# Nanobody side-chain swaps against an ATP synthase delta/epsilon subunit domain

The target is a Bacteroidota protein containing the N-terminal domain of the ATP synthase F1 delta/epsilon subunit: MEVHIISPEGDVFQGTADAVFLPGTLGGFEVLDGHAPLVSTLGKGQVLVRRAAGFSDARMREGLAPQGEGTELSLEVSSGVAQTSEGRLTVLID

The starting nanobody (VHH) is: QVQLVESGGGLVQAEGSLRLSCLVSGDTIEYHLMGWYRQAPGKQREFVARINPFDITKYADSVRGRFTISKDNSKKTLYLQMGSLQPEDTAVYYCRLGSFESYWGQGTQVTVSS

The site is mostly β-strand, including target residues 10 to 14, plus the loops carrying Pro8, Glu9, Arg59 and Met60. The binder's CDR1 reaches target Arg88 and Pro8, CDR2 covers the area around Ile6 and Leu92, and CDR3 runs alongside Glu9 to Gln14. Numbering is sequential along each chain and follows no antibody scheme.

All structures and binding changes here are computed, and none was measured. Each variant is built on, and compared with, the best design so far, called the reference.

## Arg96 to Gly

Binder Arg96, in CDR3, hydrogen-bonds to the backbone of target Glu9. With Gly there, the variant is predicted to bind worse. No reliable pose emerges, but losing the side chain necessarily removes that bond, which may help anchor CDR3.

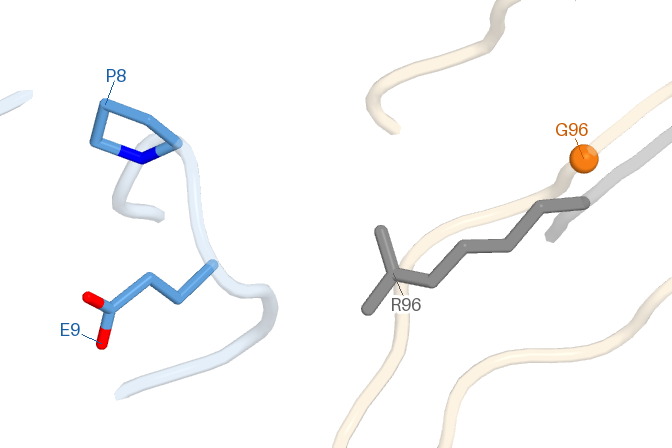
Arg96 to Gly near target Pro8 and Glu9, with the old side chain gray, the new one orange and the target blue. Each close-up shows one of several predicted models, with close polar atoms joined by dashes; the discussion ignores those that don't recur across predictions.

## Leu33 to Val

In CDR1, binder Leu33 rests against target Pro8. Shortening it to Val is predicted to be very helpful, and this variant becomes the reference. Val keeps the Pro8 contact, so the contacts alone don't explain the gain. A more compact nonpolar group may let the surfaces settle closer.

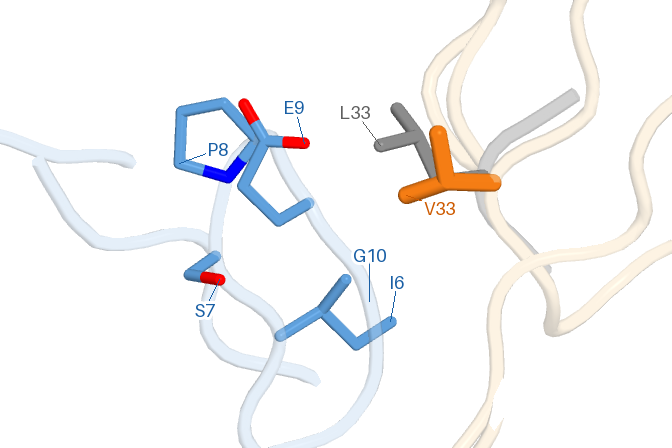
Leu33 to Val beside target residues Ile6 to Gly10.

## Arg50 to Lys, Pro53 to His, Phe100 to Leu

Binder Arg50 grazes target Pro8, Pro53 lies against Ile6, and Phe100 spans Asp11 to Gln14 and Arg59 to Arg61. The triple swap is predicted to bind much worse. Its pose is uncertain, and although shrinking Phe100 is a plausible cause, the three effects can't be separated.

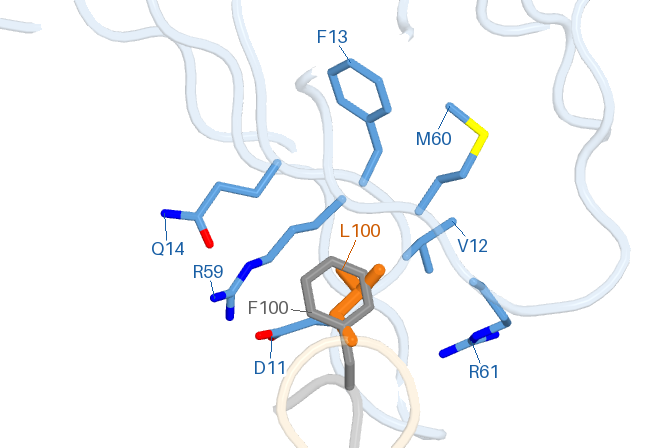
Phe100 to Leu among target Asp11 to Gln14 and Arg59 to Arg61.

## Gly98 to Thr

Binder Gly98, in CDR3, skims target Glu9, Gly10 and Asp11. Putting Thr here is predicted to be very harmful. It presses against Gly10, and the bond from binder Arg96 to Glu9 disappears, suggesting that the added bulk displaces the loop.

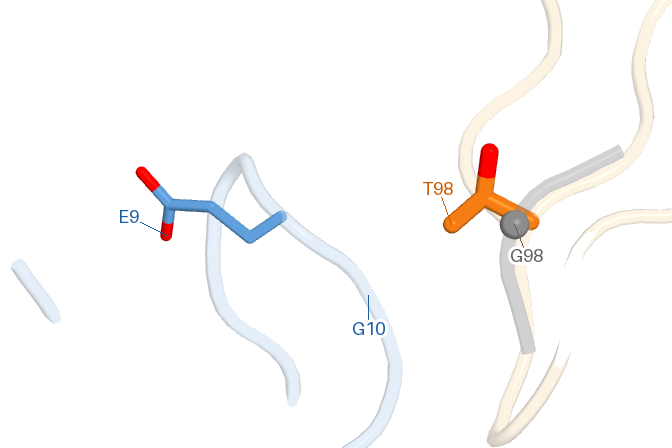
Gly98 to Thr next to target Glu9 and Gly10.

## Gly98 to Ser

The same glycine, lightly touching target residues 9 to 11, now receives a smaller side chain. Ser is predicted to bind worse, though by less than Thr. It keeps those faint contacts, but the Arg96 bond is again lost. The loop probably needs either the clearance or the backbone freedom of glycine.

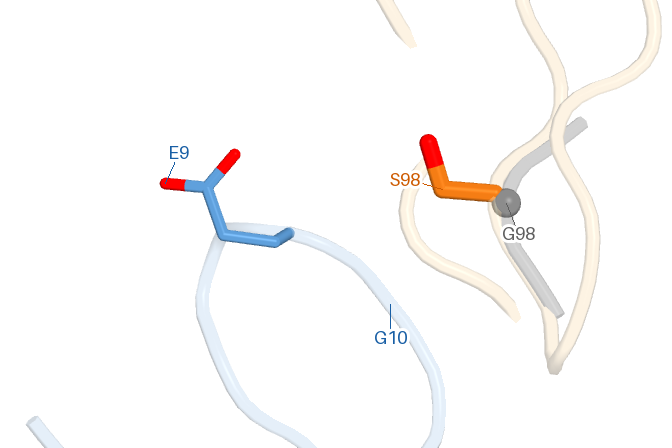
Gly98 to Ser next to target Glu9 and Gly10.

## Val33 to Ser

This swap makes the binder's contact with target Pro8 smaller and polar. The variant is predicted to bind worse. Ser hydrogen-bonds to the Pro8 backbone, which apparently fails to repay the lost nonpolar contact with the ring.

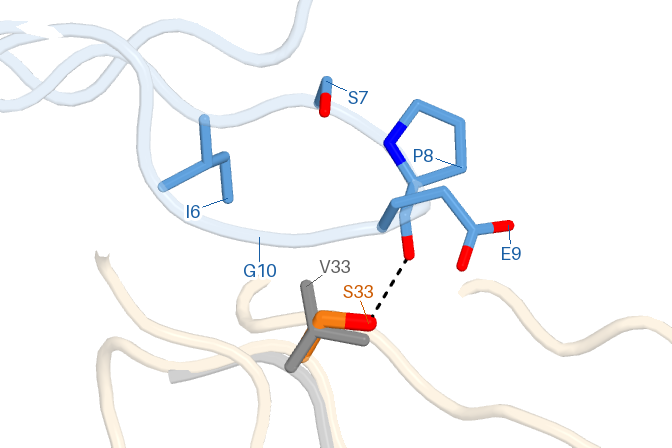
Val33 to Ser beside target residues Ile6 to Gly10.

## Phe100 to Asn

Binder Phe100, lying between the target's 11–14 strand and 59–61 loop, is changed on its own. Asn is predicted to be very harmful, and the complex no longer has a dependable pose. A small amide probably can't replace the broad surface that the ring buries.

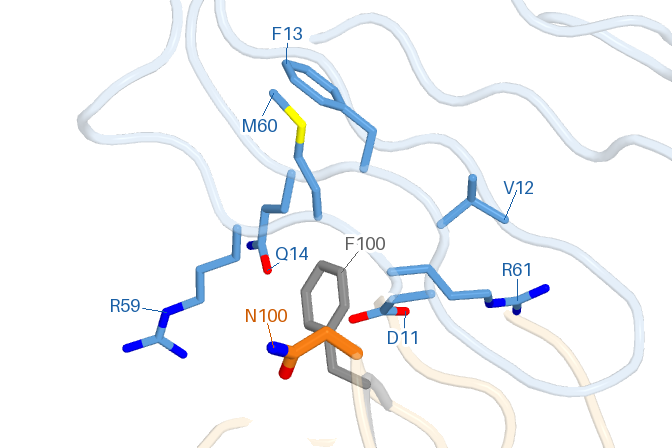
Phe100 to Asn among target Asp11 to Gln14 and Arg59 to Arg61.

## Val33 to Asn

Here an amide replaces the binder valine that sits against target Pro8. The result is predicted to bind much worse. Yet Asn hydrogen-bonds to the backbone of Ser7 and Pro8, and binder Tyr31 gains a backbone hydrogen bond to target His4. Burying a polar group means stripping off its water, which may cost more than these bonds return.

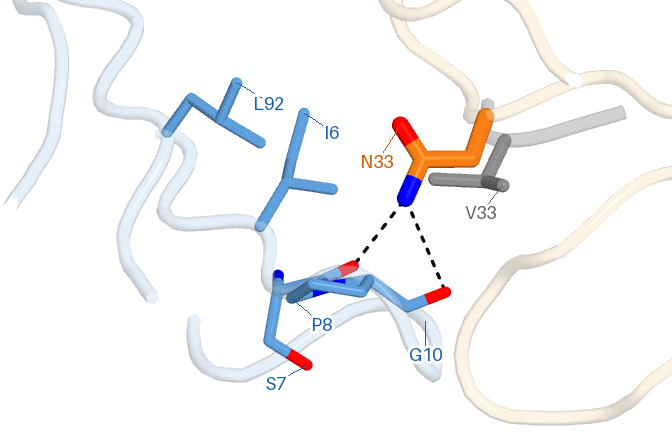
Val33 to Asn with target Ile6, Ser7, Pro8, Gly10 and Leu92.

## Tyr31 to His

Binder Tyr31, in CDR1, leans on target Arg88. The His variant is predicted to bind better and takes over as the reference, with Val33 retained. His only brushes target His4, Ile6, Asp11 and Arg88, so no new interaction clearly accounts for the gain.

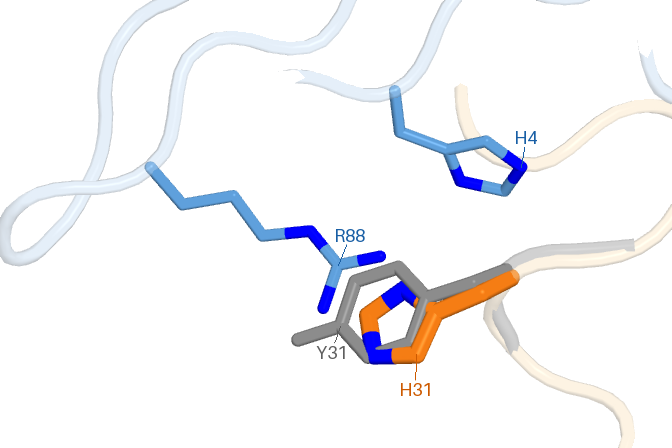
Tyr31 to His near target His4 and Arg88.

## Val33 to Asn, with His31 present

Binder Val33 still contacts target Pro8 in the updated reference. Swapping it for Asn is once more predicted to be very harmful. The same bonds to the Ser7 and Pro8 backbone form, so the likely cost of a polar group here holds with either residue at 31.

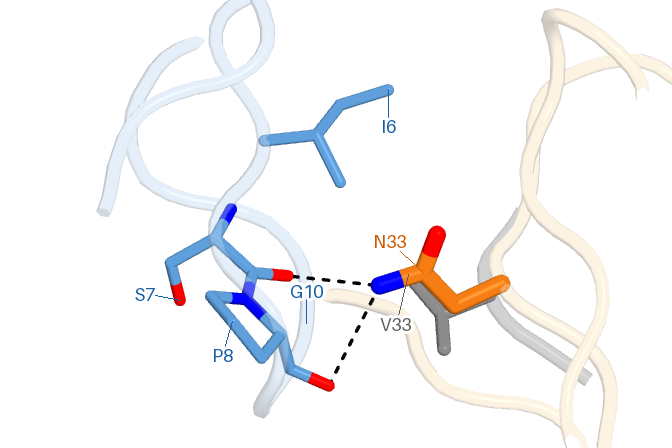
Val33 to Asn with target Ile6, Ser7, Pro8 and Gly10.

## Arg50 to His, Ser99 to Lys, Phe100 to Tyr

Binder Arg50 now sits against target Pro8, Ser99 pairs backbone to backbone with Asp11, and Phe100 fills its usual patch. Together, the swaps are predicted to bind much worse.

His50 and Lys99 preserve the old contacts, and binder His32 gains a hydrogen bond to Asp11. Tyr100 hydrogen-bonds to the backbone of Gln14 and Arg59 but no longer nestles against Phe13 and Gln14. The ring may have shifted, or Lys99 may be unwelcome near the target's arginines, but neither is isolated.

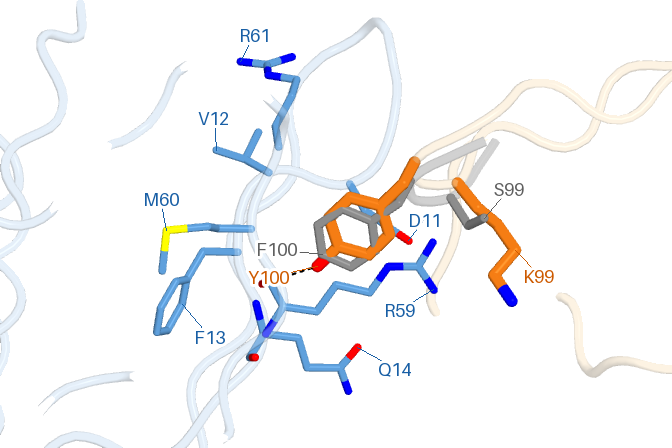
Phe100 to Tyr and Ser99 to Lys with target Asp11 to Gln14 and Arg59 to Arg61.

## His32 to Arg, Met34 to Leu, Asn52 to Ser

Binder His32 has only a glancing contact with target Asp11, as does Asn52 with Leu92, while Met34 makes no consistent contact. This combination is predicted to be helpful, and all three swaps enter the reference.

Arg32 forms a salt bridge with Asp11, Ser52 settles against Leu92, and Leu34 stays out of the interface. Binder Phe100 also gains a backbone hydrogen bond to Asp11. The charge pair is an appealing explanation, though this variant can't apportion the credit.

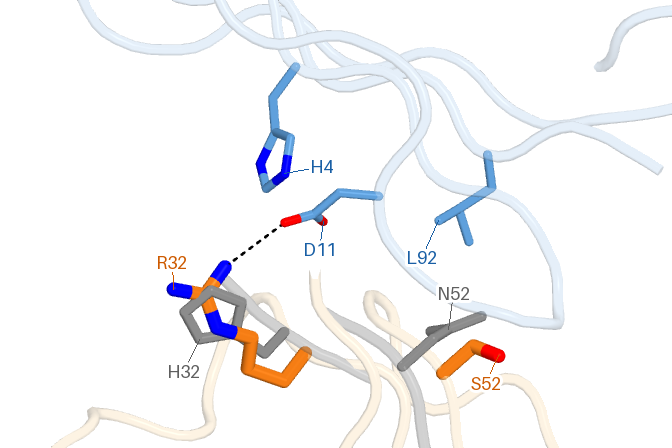
His32 to Arg and Asn52 to Ser with target His4, Asp11 and Leu92.

## Thr28 to Ser

Binder Thr28, in CDR1, has no lasting contact with the target. Ser is predicted to be harmless but no improvement, so Thr stays. The new residue doesn't engage the target either, which probably explains the indifference.

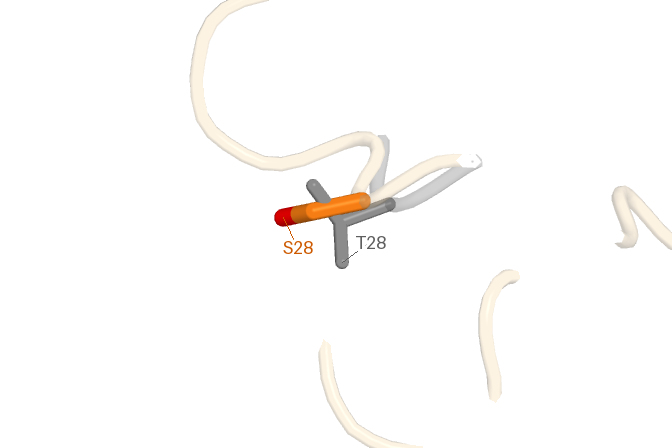
Thr28 to Ser, with no target residue close enough to draw.

## Pro53 to Asn, Arg96 to Phe, Phe100 to Leu

These binder residues hold target Ile6, the Glu9 backbone and the patch around Asp11, respectively. Changing all three is predicted to be very harmful. No trustworthy pose remains. The damage can't be assigned, but it agrees with the earlier single swaps at 96 and 100.

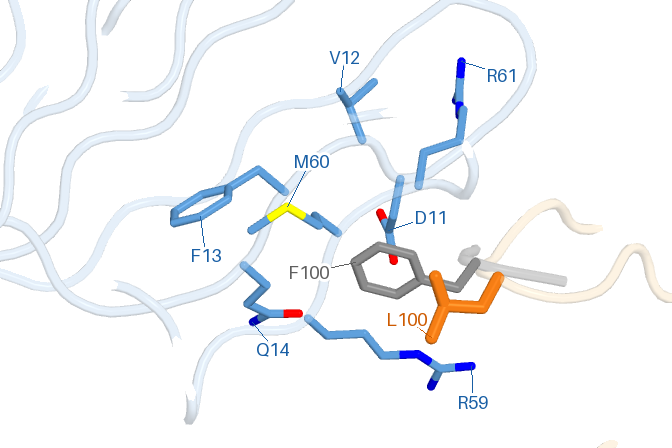
Phe100 to Leu, laid onto the earlier design's pose, with target Asp11 to Gln14 and Arg59 to Arg61.

## Ser102 to Glu

Binder Ser102, in CDR3, makes no regular contact with the target. With Glu, predicted binding is about the same, and the reference keeps Ser. The added charge finds no steady partner on the target, so it likely has little to contribute.

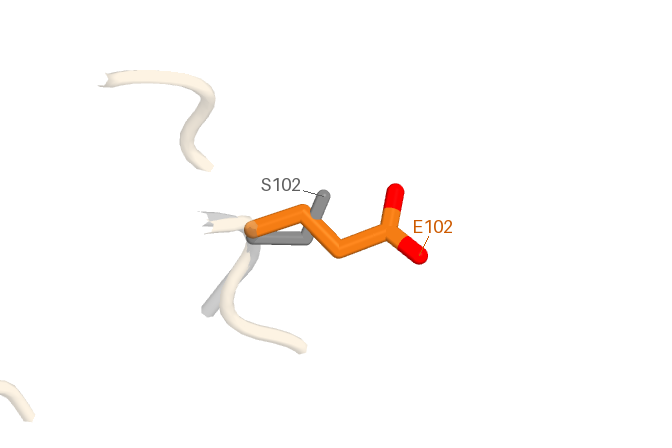
Ser102 to Glu, with no target residue within drawing range.

## Arg32 to Tyr

Binder Arg32 supplies the salt bridge to target Asp11. The Tyr variant is predicted to bind worse. Its neutral ring only grazes Asp11, and because this swap comes alone, it supports the inference that the charge pair matters.

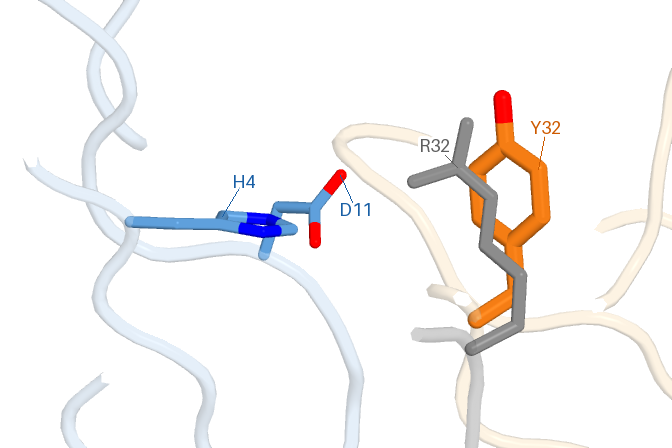
Arg32 to Tyr near target His4 and Asp11.

## Ser52 to Val

In CDR2, binder Ser52 lies against target Leu92. Val is predicted to bind about equally well and is not carried forward. It keeps the Leu92 contact, while binder Val33 picks up one with Glu9. The position seems to accept a small side chain, polar or not.

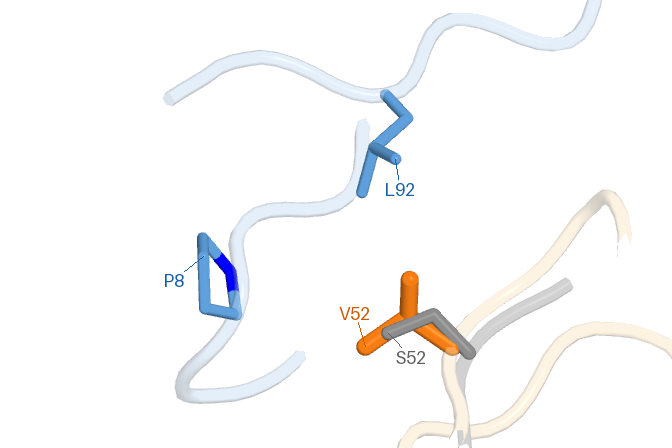
Ser52 to Val near target Pro8 and Leu92.

## Arg32 to Ser, Ile56 to Leu, Phe100 to Leu

Binder Arg32 pairs with target Asp11, Ile56 touches Leu92, and Phe100 covers the strand and neighboring loop. This variant is predicted to bind much worse. It can't be placed on the target with confidence. Losing the salt bridge and the ring together is a likely cause, leaving the effect of Leu56 unknown.

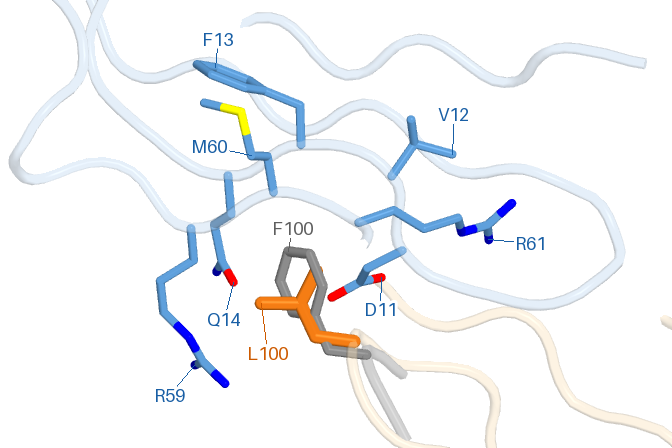
Phe100 to Leu among target Asp11 to Gln14 and Arg59 to Arg61.

## The resulting design

The best design overall carries Tyr31 to His, His32 to Arg, Leu33 to Val, Met34 to Leu and Asn52 to Ser: QVQLVESGGGLVQAEGSLRLSCLVSGDTIEHRVLGWYRQAPGKQREFVARISPFDITKYADSVRGRFTISKDNSKKTLYLQMGSLQPEDTAVYYCRLGSFESYWGQGTQVTVSS

It is predicted to bind far better than the starting nanobody, with a confidently modelled interface.

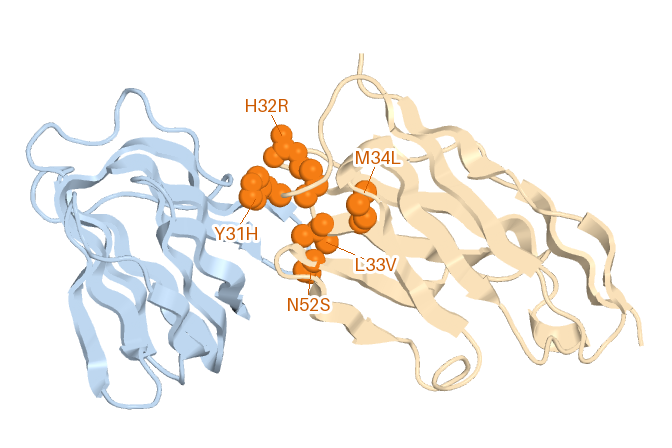
The final complex, with the target pale blue, the binder pale orange and side chains that differ from the start as orange spheres.

## What this target wants from a binder

The predictions favor a CDR3 that lies close along target Glu9 to Gln14. That means Arg96 bonding to the Glu9 backbone, Gly at 98, backbone bonds from 99 and 100 to Asp11, and Phe100 between the strand and the Arg59 loop. Every variant that replaced Phe100 was predicted to bind much worse, although only Asn was tried alone. Binder Glu101 also forms a salt bridge with target Arg59, but was never varied.

In CDR1, the predictions favor compact, nonpolar Val33 against target Pro8, positively charged Arg32 opposite Asp11, and His over Tyr at 31. CDR2 adds largely nonpolar contacts: Pro53 with target Ile6, Phe54 with Val81, Gln83, Thr90 and Leu92, and Ile56 with Leu92. None of those three was tested alone. Position 52 takes Ser or Val, and the swaps at 28 and 102 made little difference.

The predictions argue against adding a side chain at 98, stripping the arginine from 32 or 96, and trading the close nonpolar fit at 33 or 100 for a polar group. At 33, even new hydrogen bonds to the target did not make up for that trade.